Client: How does an antibody grip a site that mixes acidic side chains, exposed backbone and small hydrophobic patches? My target is an actinobacterial-type integration host factor from Atopobiaceae.

Target sequence: MAGELRHISSSEVARELALRSAEARRATKRFKESIARGEVGVEEAFDSPLVARVRVVSFLQCFRGIGPTIANDFMSQAHVAPDRRVGGLGPHQREKLVDLVGRVLERQR

Starting Fv: VH: QVQLQESGPGLVAPSQSLSITCTVSGFSLFTSNVNWVRQPPGKGLEWLGMIFYGGGEGYNSALKSRLSISKDNSKSQVFLKMNSLHTDDTARYYCARTRGSGFKYWGQGTTLTVSS VL: DIVLTQSPASLSASVGETVTITCRASGNIGVALAWYQQKQGKSPQLLVYYNIILMDGVPSRFSGSGSGTQYSLKINSLQPDDFGSYYCQHTGYPPATFGGGTKLEIK

Predicted complex (target, then binder):
């Protein structure tokens, strides 16, 4: 594992990582669009590596019914720093945000 | 703990309809998607369809005219209905929950035999 | 619908060998590919998702690779527990589809 990471400087490995990074960004965009369409389960969305580097405030706005005001309010309630990324959420913060998002989605049915 | 459990009739005559229930626990159908997959004896996995938590369904195009998926969120149940059964529909039927773009959680499956 | 063509359909190998199973998609599916292992009489188990990410508890001798329409699952240094059936799956939206499967048997 660690030895393979130390080989990333070779030109062939660097090219492969660039291709994988581009694919990952494209997959993240489609994933966020799927969230907006109600096609990704809420816990699935929070746990996905595709959004781990996305800012929480932006990620929350992918869900129907959550705009900037609601997203910032939810982050305040869960004690999440403004710049936090989804992968950096603590377990209790994630649980709180999942609950808040779920309540919004349940009201829309 | 996340669990899914299928229940169905076991044996059904050709031309009749199948109804299988997936009962779930440890997660909410208000916020999660459920898929149906079958596997004929000695053969591969075949995706049948799914129901999205946000509304709508998707189906395997080859089977779409015979399939219907529905749910009752408050009862934590997802239903698979298949009309006009053939002996080729004999299989183990699974429900599964999507996570991370894969099916991490599967039921044990329930066997359907279509025979006269 | 995306069609996945999995090969080989059957493969015999010995403990300690390295094997590669391939999955070809009828259209570009990007990273939306999963791999499953199924032991006889049991439900399928997710091994790899998003093409390259191993599920927790899956040994590092398993690896997924590929892009676009060509994908592979490689299993280094086969162990007795690795024998069984393997399936690829398109996990994107619209409809998910499975490959035809590869039965990996002990030689």
């Amino acid at each position: 594992m660690a030895g393979e990471l130390r080989h990333i400087s070779s030109s062939e490995v660097a090219r492969e990582l660039a291709l994988r990074s581009a694919e990952a960004r494209r997959a993240t965009k489609r994933f966020k669009e799927s969230i907006a369409r109600g096609e990704v389960g809420v816990e699935e969305a929070f746990d996905s590596p595709l959004v781990a580097r996305v800012r929480v405030v932006s990620f929350l706005q992918c869900f129907r019914g959550i705009g900037p005001t609601i997203a910032n309010d939810f982050m305040s309630q869960a004690h999440v720093a403004p710049d936090r990324r989804v992968g950096g959420l603590g377990p209790h913060q994630r649980e709180k945000l999942v609950d808040l998002v779920g309540r919004v989605l349940e009201r829309q049915r | 703990q996340v669990q899914l459990q299928e229940s169905g009739p076991g044996l059904v005559a050709p031309s009749q309809s199948l109804s299988i229930t997936c009962t779930v626990s440890g997660f909410s159908l208000f916020t999660s998607n459920v898929n149906w997959v079958r596997q004929p004896p000695g053969k591969g996995l075949e995706w049948l369809g799914m129901i999205f938590y946000g509304g709508g369904e998707g189906y395997n195009s080859a089977l779409k005219s015979r399939l219907s998926i529905s749910k009752d969120n408050s009862k934590s149940q997802v239903f698979l209905k298949m009309n006009s059964l053939h002996t080729d529909d004999t299989a183990r039927y699974y429900c599964a929950r999507t996570r991370g773009s894969g099916f991490k959680y599967w039921g044990q499956g329930t066997t359907l035999t279509v025979s006269s | 619908d995306i069609v996945l063509t999995q090969s080989p359909a059957s493969l015999s190998a010995s403990v300690g060998e390295t094997v590669t199973i391939t999955c070809r998609a009828s259209g570009n599916i990007g990273v939306a590919l999963a791999w499953y292992q199924q032991k006889q009489g049991k439900s399928p188990q997710l091994l790899v998702y998003y093409n390259i990410i191993l599920m927790d508890g899956v040994p590092s001798r398993f690896s997924g690779s590929g892009s676009g329409t060509q994908y592979s699952l490689k299993i280094n240094s086969l162990q007795p527990d690795d024998f069984g059936s393997y399936y690829c799956q398109h996990t994107g939206y619209p409809p998910a589809t499975f490959g035809g499967g590869t039965k990996l048997e002990i030689k």

Consultant: Polar groups that give up water need new partners, and nonpolar ones need a matching shape. Every structure and outcome here is predicted, and none is measured. Numbering runs sequentially along each chain, and I mark antibody residues VH or VL.

At the start, the VH loops engage target G38 to E44 and the C-terminal helix, while VL Y50 covers target P49 and L50. Each variant is built on, and compared with, the best design so far, the reference.

Client: What does VH N33→Q do in CDR-H1?

Consultant: Predicted affinity is far lower. The asparagine hydrogen-bonds to the backbone of target E39, whereas the variant cannot be placed reliably. Glutamine carries the same amide one carbon farther out, so reach probably matters here.

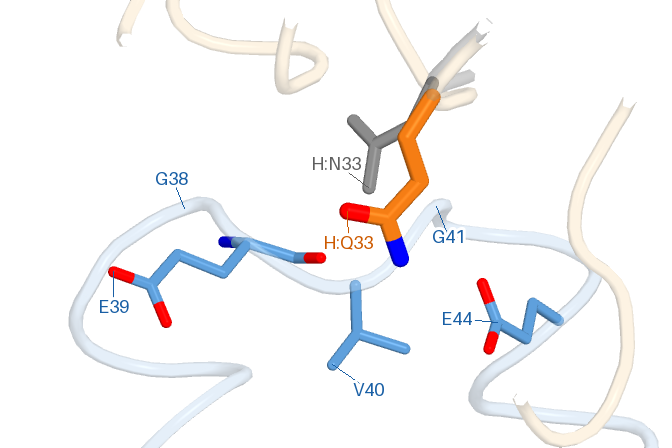
VH N33→Q is laid onto the reference pose near target G38 to G41, with the old side chain gray, the new one orange and target residues blue. These views use one predicted model apiece and draw its polar contacts as dashes; the description keeps to bonds found in a majority of the models.

Client: And VH T31→I with VH R99→Y?

Consultant: This pair has much lower predicted affinity. In the reference, VH T31 makes a backbone hydrogen bond with target V42 and rests against V42 and G102, while VH R99 grazes target E44 and D47. Removing a positive charge near those acids may hurt, but without a dependable pose neither mutation can be singled out.

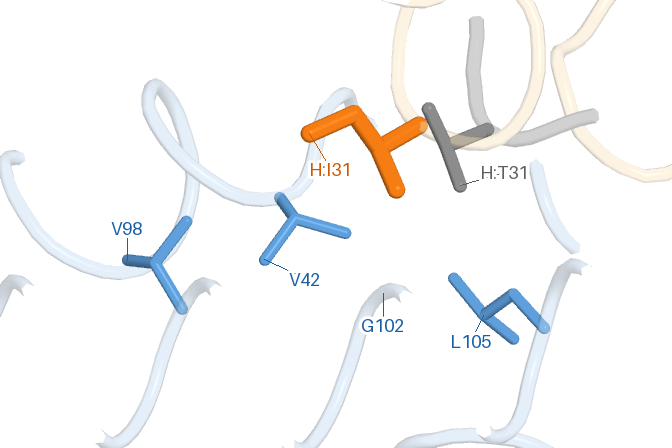
VH T31→I is shown with target V42, V98, G102 and L105.

Client: What about VH R99→K in CDR-H3, with VL Y49→F in the framework?

Consultant: Predicted affinity is far lower, and no trustworthy complex emerges. Lysine keeps the charge of an arginine that only brushes the target, and phenylalanine removes a hydroxyl from a residue with no steady contact. The contacts don't explain this loss.

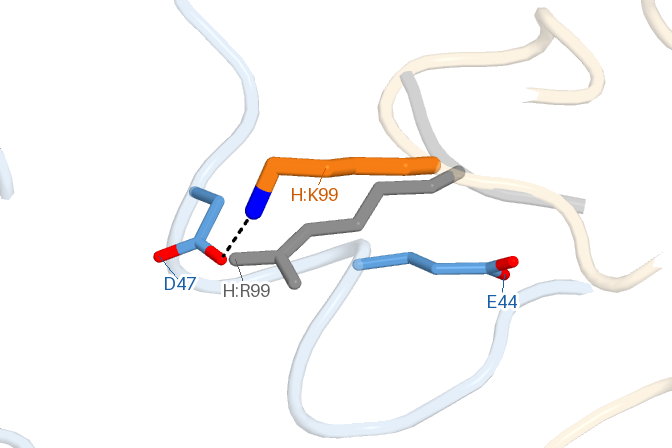
VH R99→K appears beside target E44 and D47.

Client: Suppose we combine VH S32→R, Y53→T and G100→F.

Consultant: The result is much lower predicted affinity. VH Y53 in CDR-H2 normally spreads across target G38, V40, G41 and L105, a surface threonine is probably too small to cover. The other mutations add bulk where small residues skim target G41 and E44. Any of these could contribute, and the new pose is uncertain.

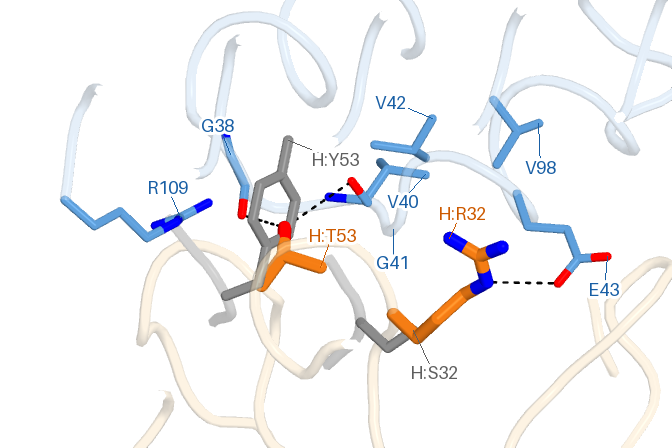
VH Y53→T and S32→R are drawn with target G38, V40, G41, V42 and E43.

Client: How does VH G56→R fare in CDR-H2?

Consultant: Predicted affinity is far higher, making this the reference. Glycine has no lasting contact, but arginine lies against target E39 and forms a salt bridge with it. The pose shifts and VH G54 loses its backbone hydrogen bond to target G38, a cost the new charge pair apparently outweighs.

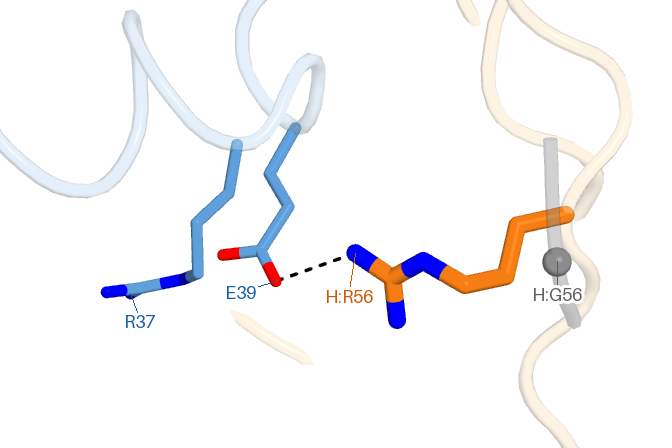
VH G56→R is shown with target R37 and E39.

Client: And VH R97→Q in CDR-H3?

Consultant: That lowers predicted affinity. The arginine's salt bridge to target E43 disappears, and neutral glutamine finds no steady partner. VH R99 takes over the pairing with E43 and VL D56 meets target E4, but these seem not to compensate.

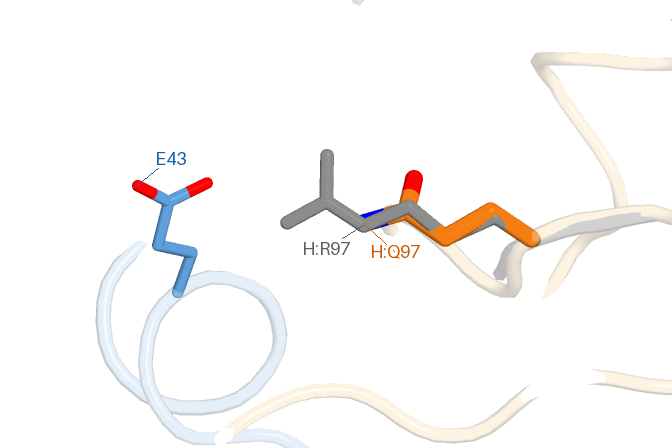
VH R97→Q appears beside target E43.

Client: What happens with VH F30→W and R97→L?

Consultant: Predicted affinity is lower than the reference's. VH F30 lies against target E106 and R109, and tryptophan keeps only E106. Leucine gives up the salt bridge to target E43. In the shifted pose, VH F27 and T31 pick up E43, while T31 leaves target G102. Losing VH R97 is a plausible cause, given the previous variant, though the tryptophan's share is unknown.

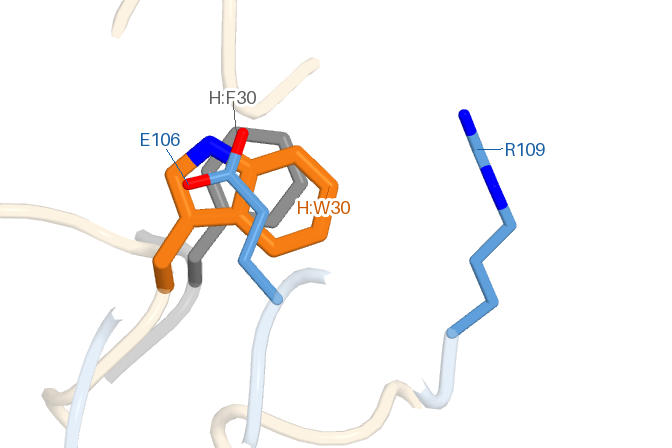
VH F30→W is drawn with target E106 and R109.

Client: Take VH F30→V with VL G30→N and VL Y49→F.

Consultant: Here predicted affinity is far lower. Valine retains target E106 but not R109. The asparagine in CDR-L1 extends a glancing contact with target E23 to A27 and R30, and VL F49 loses the tyrosine's faint touch on target P49. Such modest changes don't clearly account for so large a drop.

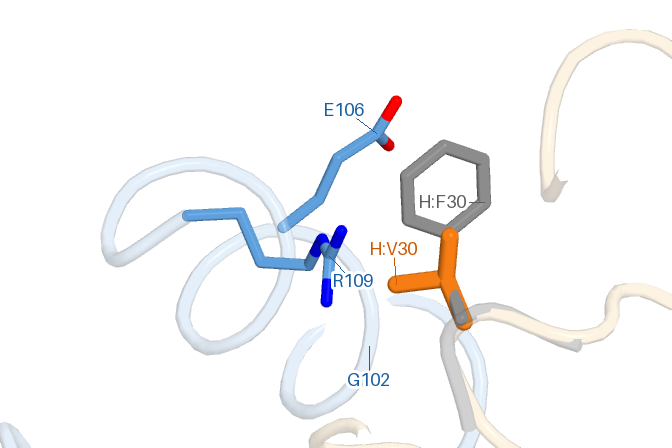
VH F30→V is shown with target G102, E106 and R109.

Client: What about VL N28→Y and N51→T?

Consultant: Predicted affinity is essentially unchanged, so neither is kept. Where VL N28 just reaches target E23, tyrosine hydrogen-bonds to E23 and R26, and VL T51 gains a light contact with target R20. The new hydrogen bonds may simply replace equally good ones to water.

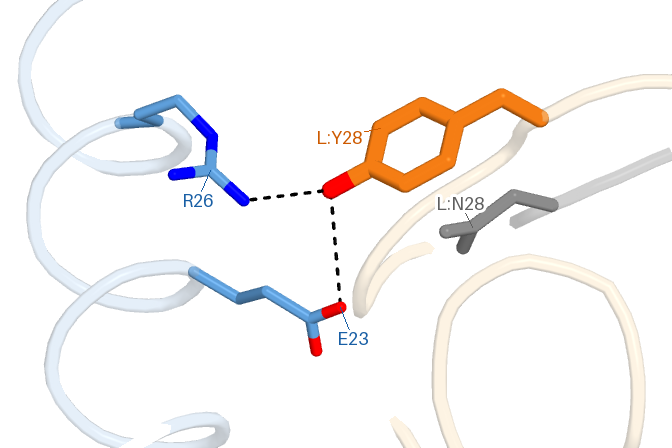
VL N28→Y appears with target E23 and R26.

Client: And VH F30→R, T98→Y and S101→R together?

Consultant: They give much lower predicted affinity, with no reliable pose. Besides replacing the ring beside target E106 and R109, they enlarge two CDR-H3 residues at target E44: VH T98 packs against it, and VH S101 makes a backbone hydrogen bond to it. Crowding there is one possible explanation.

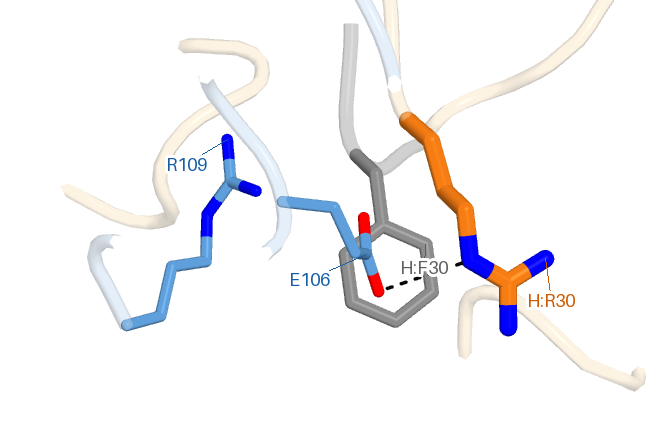
VH F30→R is drawn with target E106 and R109.

Client: What if VH F30→R comes with VH T31→L and G100→H?

Consultant: Predicted affinity is higher, and all three join VH R56 in the reference. VH R30 adds a salt bridge to the packing against target E106. VH L31 preserves threonine's backbone bond to target V42 and its contacts with V42 and G102. VH H100 turns a marginal contact with target E44 into packing and a backbone hydrogen bond, and also reaches target F31. Credit belongs to the set, but VH R30 is evidently tolerated, which casts suspicion on its companions in the previous variant.

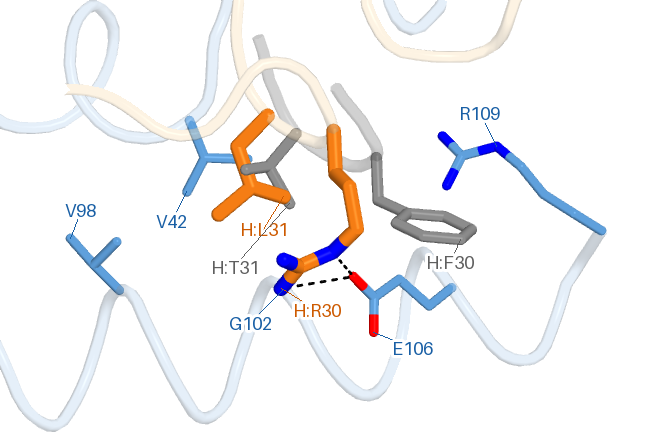
VH T31→L and F30→R are shown with target V42, G102, E106 and R109.

Client: How do VH R30→Q, VH L31→F and VL Y93→F compare?

Consultant: Their predicted affinity is lower. Glutamine trades the salt bridge to target E106 for a backbone hydrogen bond to target R109. VH F31 keeps leucine's contacts and adds target E106. In CDR-L3, VL Y93 packs against target E39 and hydrogen-bonds to E44, and phenylalanine does neither. Losing two polar partners for the glutamates probably outweighs the extra packing.

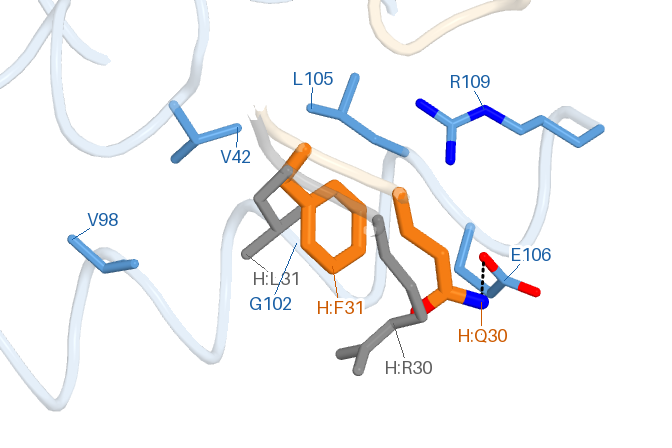
VH L31→F and R30→Q appear with target V42, G102, E106 and R109.

Client: And VH L31→W, VH F52→S and VL Y50→E?

Consultant: Predicted affinity is much lower. Tryptophan adds contacts with target E43, V98 and E106, but serine loses the ring's packing against target E39. VL E50 abandons the tyrosine's hydrogen bond to target S48 and its cover over P49 and L50, instead meeting target A27 and pairing with target R30.

The pose shifts, VH R56 loses its salt bridge, and VH R30 ends up near the like charge of target R103. The new contacts seem to come at the expense of the overall fit.

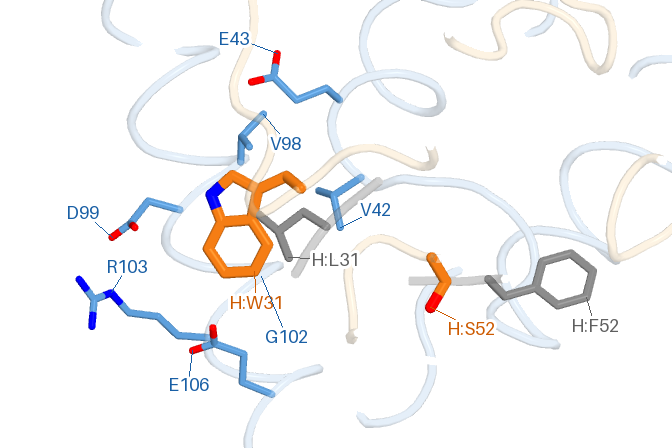
VH L31→W and F52→S are drawn with target V42, E43, V98, R103 and E106.

Client: What comes of VH N33→S with VL I52→M and VL Y93→A?

Consultant: Far lower predicted affinity. Serine loses the hydrogen bond to the backbone of target E39 and merely grazes G41. Alanine loses the bond to target E44 and most contact with E39, while methionine touches target R20 instead of A18. VH R30 gains a salt bridge to target D99 and VH Y53 reaches target V42, apparently too little to replace two hydrogen bonds.

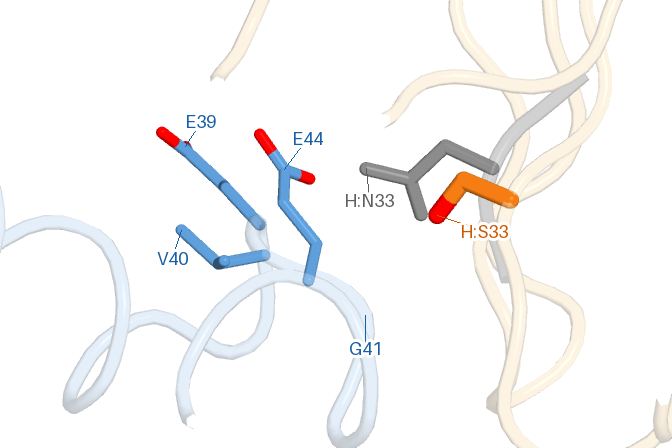
VH N33→S is shown with target E39, V40, G41 and E44.

Client: What about VH S32→N with VH F52→Y?

Consultant: Predicted affinity is higher, and both enter the reference. Serine only skims target G41, whereas asparagine hydrogen-bonds to target E43. Tyrosine keeps a ring against target E39. Elsewhere, VH Y53 reaches target V42, VH R56 bonds to the backbone of target R37, and VH T98 bonds to target E44.

In exchange, VH R97 loses its salt bridge to E43, VH L31 leaves target G102, and VH H100 leaves target F31. The richer hydrogen bonding may explain the gain, though neither mutation is tested alone.

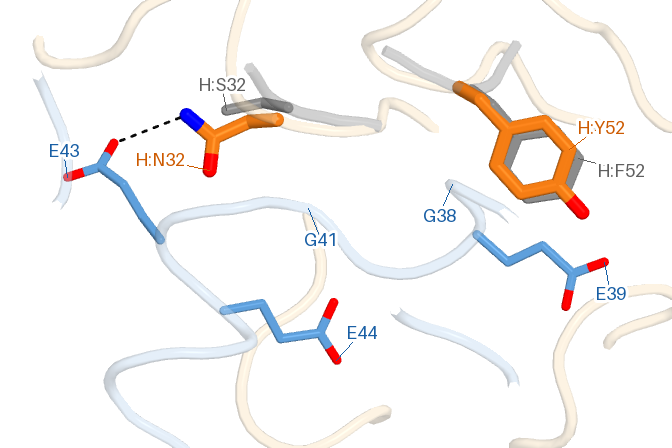
VH S32→N and F52→Y appear with target E39, G41, E43 and E44.

Client: Which design is best overall?

Consultant: That one, carrying VH F30→R, T31→L, S32→N, F52→Y, G56→R and G100→H, with VL unchanged. Its predicted affinity is far higher than the starting design's, and its interface is modelled with confidence.

Final Fv: VH: QVQLQESGPGLVAPSQSLSITCTVSGFSLRLNNVNWVRQPPGKGLEWLGMIYYGGREGYNSALKSRLSISKDNSKSQVFLKMNSLHTDDTARYYCARTRHSGFKYWGQGTTLTVSS VL: DIVLTQSPASLSASVGETVTITCRASGNIGVALAWYQQKQGKSPQLLVYYNIILMDGVPSRFSGSGSGTQYSLKINSLQPDDFGSYYCQHTGYPPATFGGGTKLEIK

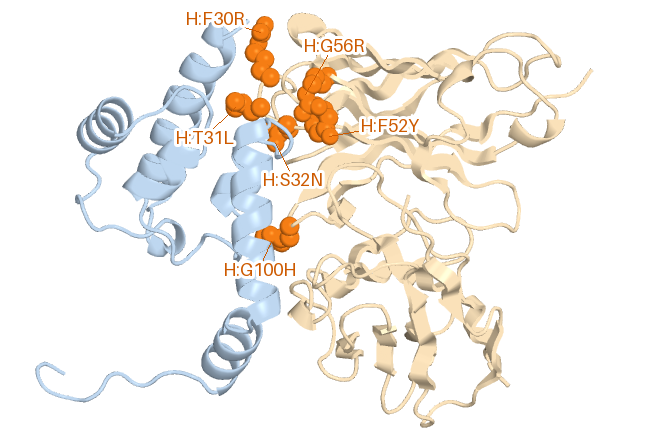
The whole final complex is shown with the target pale blue, the binder pale orange and the mutated side chains as orange spheres.

Client: So what does this target want from a binder?

Consultant: The predictions favor well-placed partners for its glutamates. The clearest is arginine at VH 56 for target E39. With support only from combined mutations, they also favor arginine at VH 30 for E106, asparagine at VH 32 for E43, and tyrosine at VL 93 for E44, which VH T98 and S101 also engage.

Around these, they favor asparagine at VH 33 to reach the target backbone, leucine at VH 31 against target V42, and aromatic rings: VH 52 on target E39, VH 53 across target G38, V40 to V42 and L105, and VL Y49, VL Y50 and VH H100 around target P49.

They argue against changing the length of VH N33, shrinking those rings, enlarging VH 98 and 101 together, or neutralizing VH R97 while it pairs with target E43. Extra contacts do not reliably raise predicted affinity, especially when they displace the existing polar ones.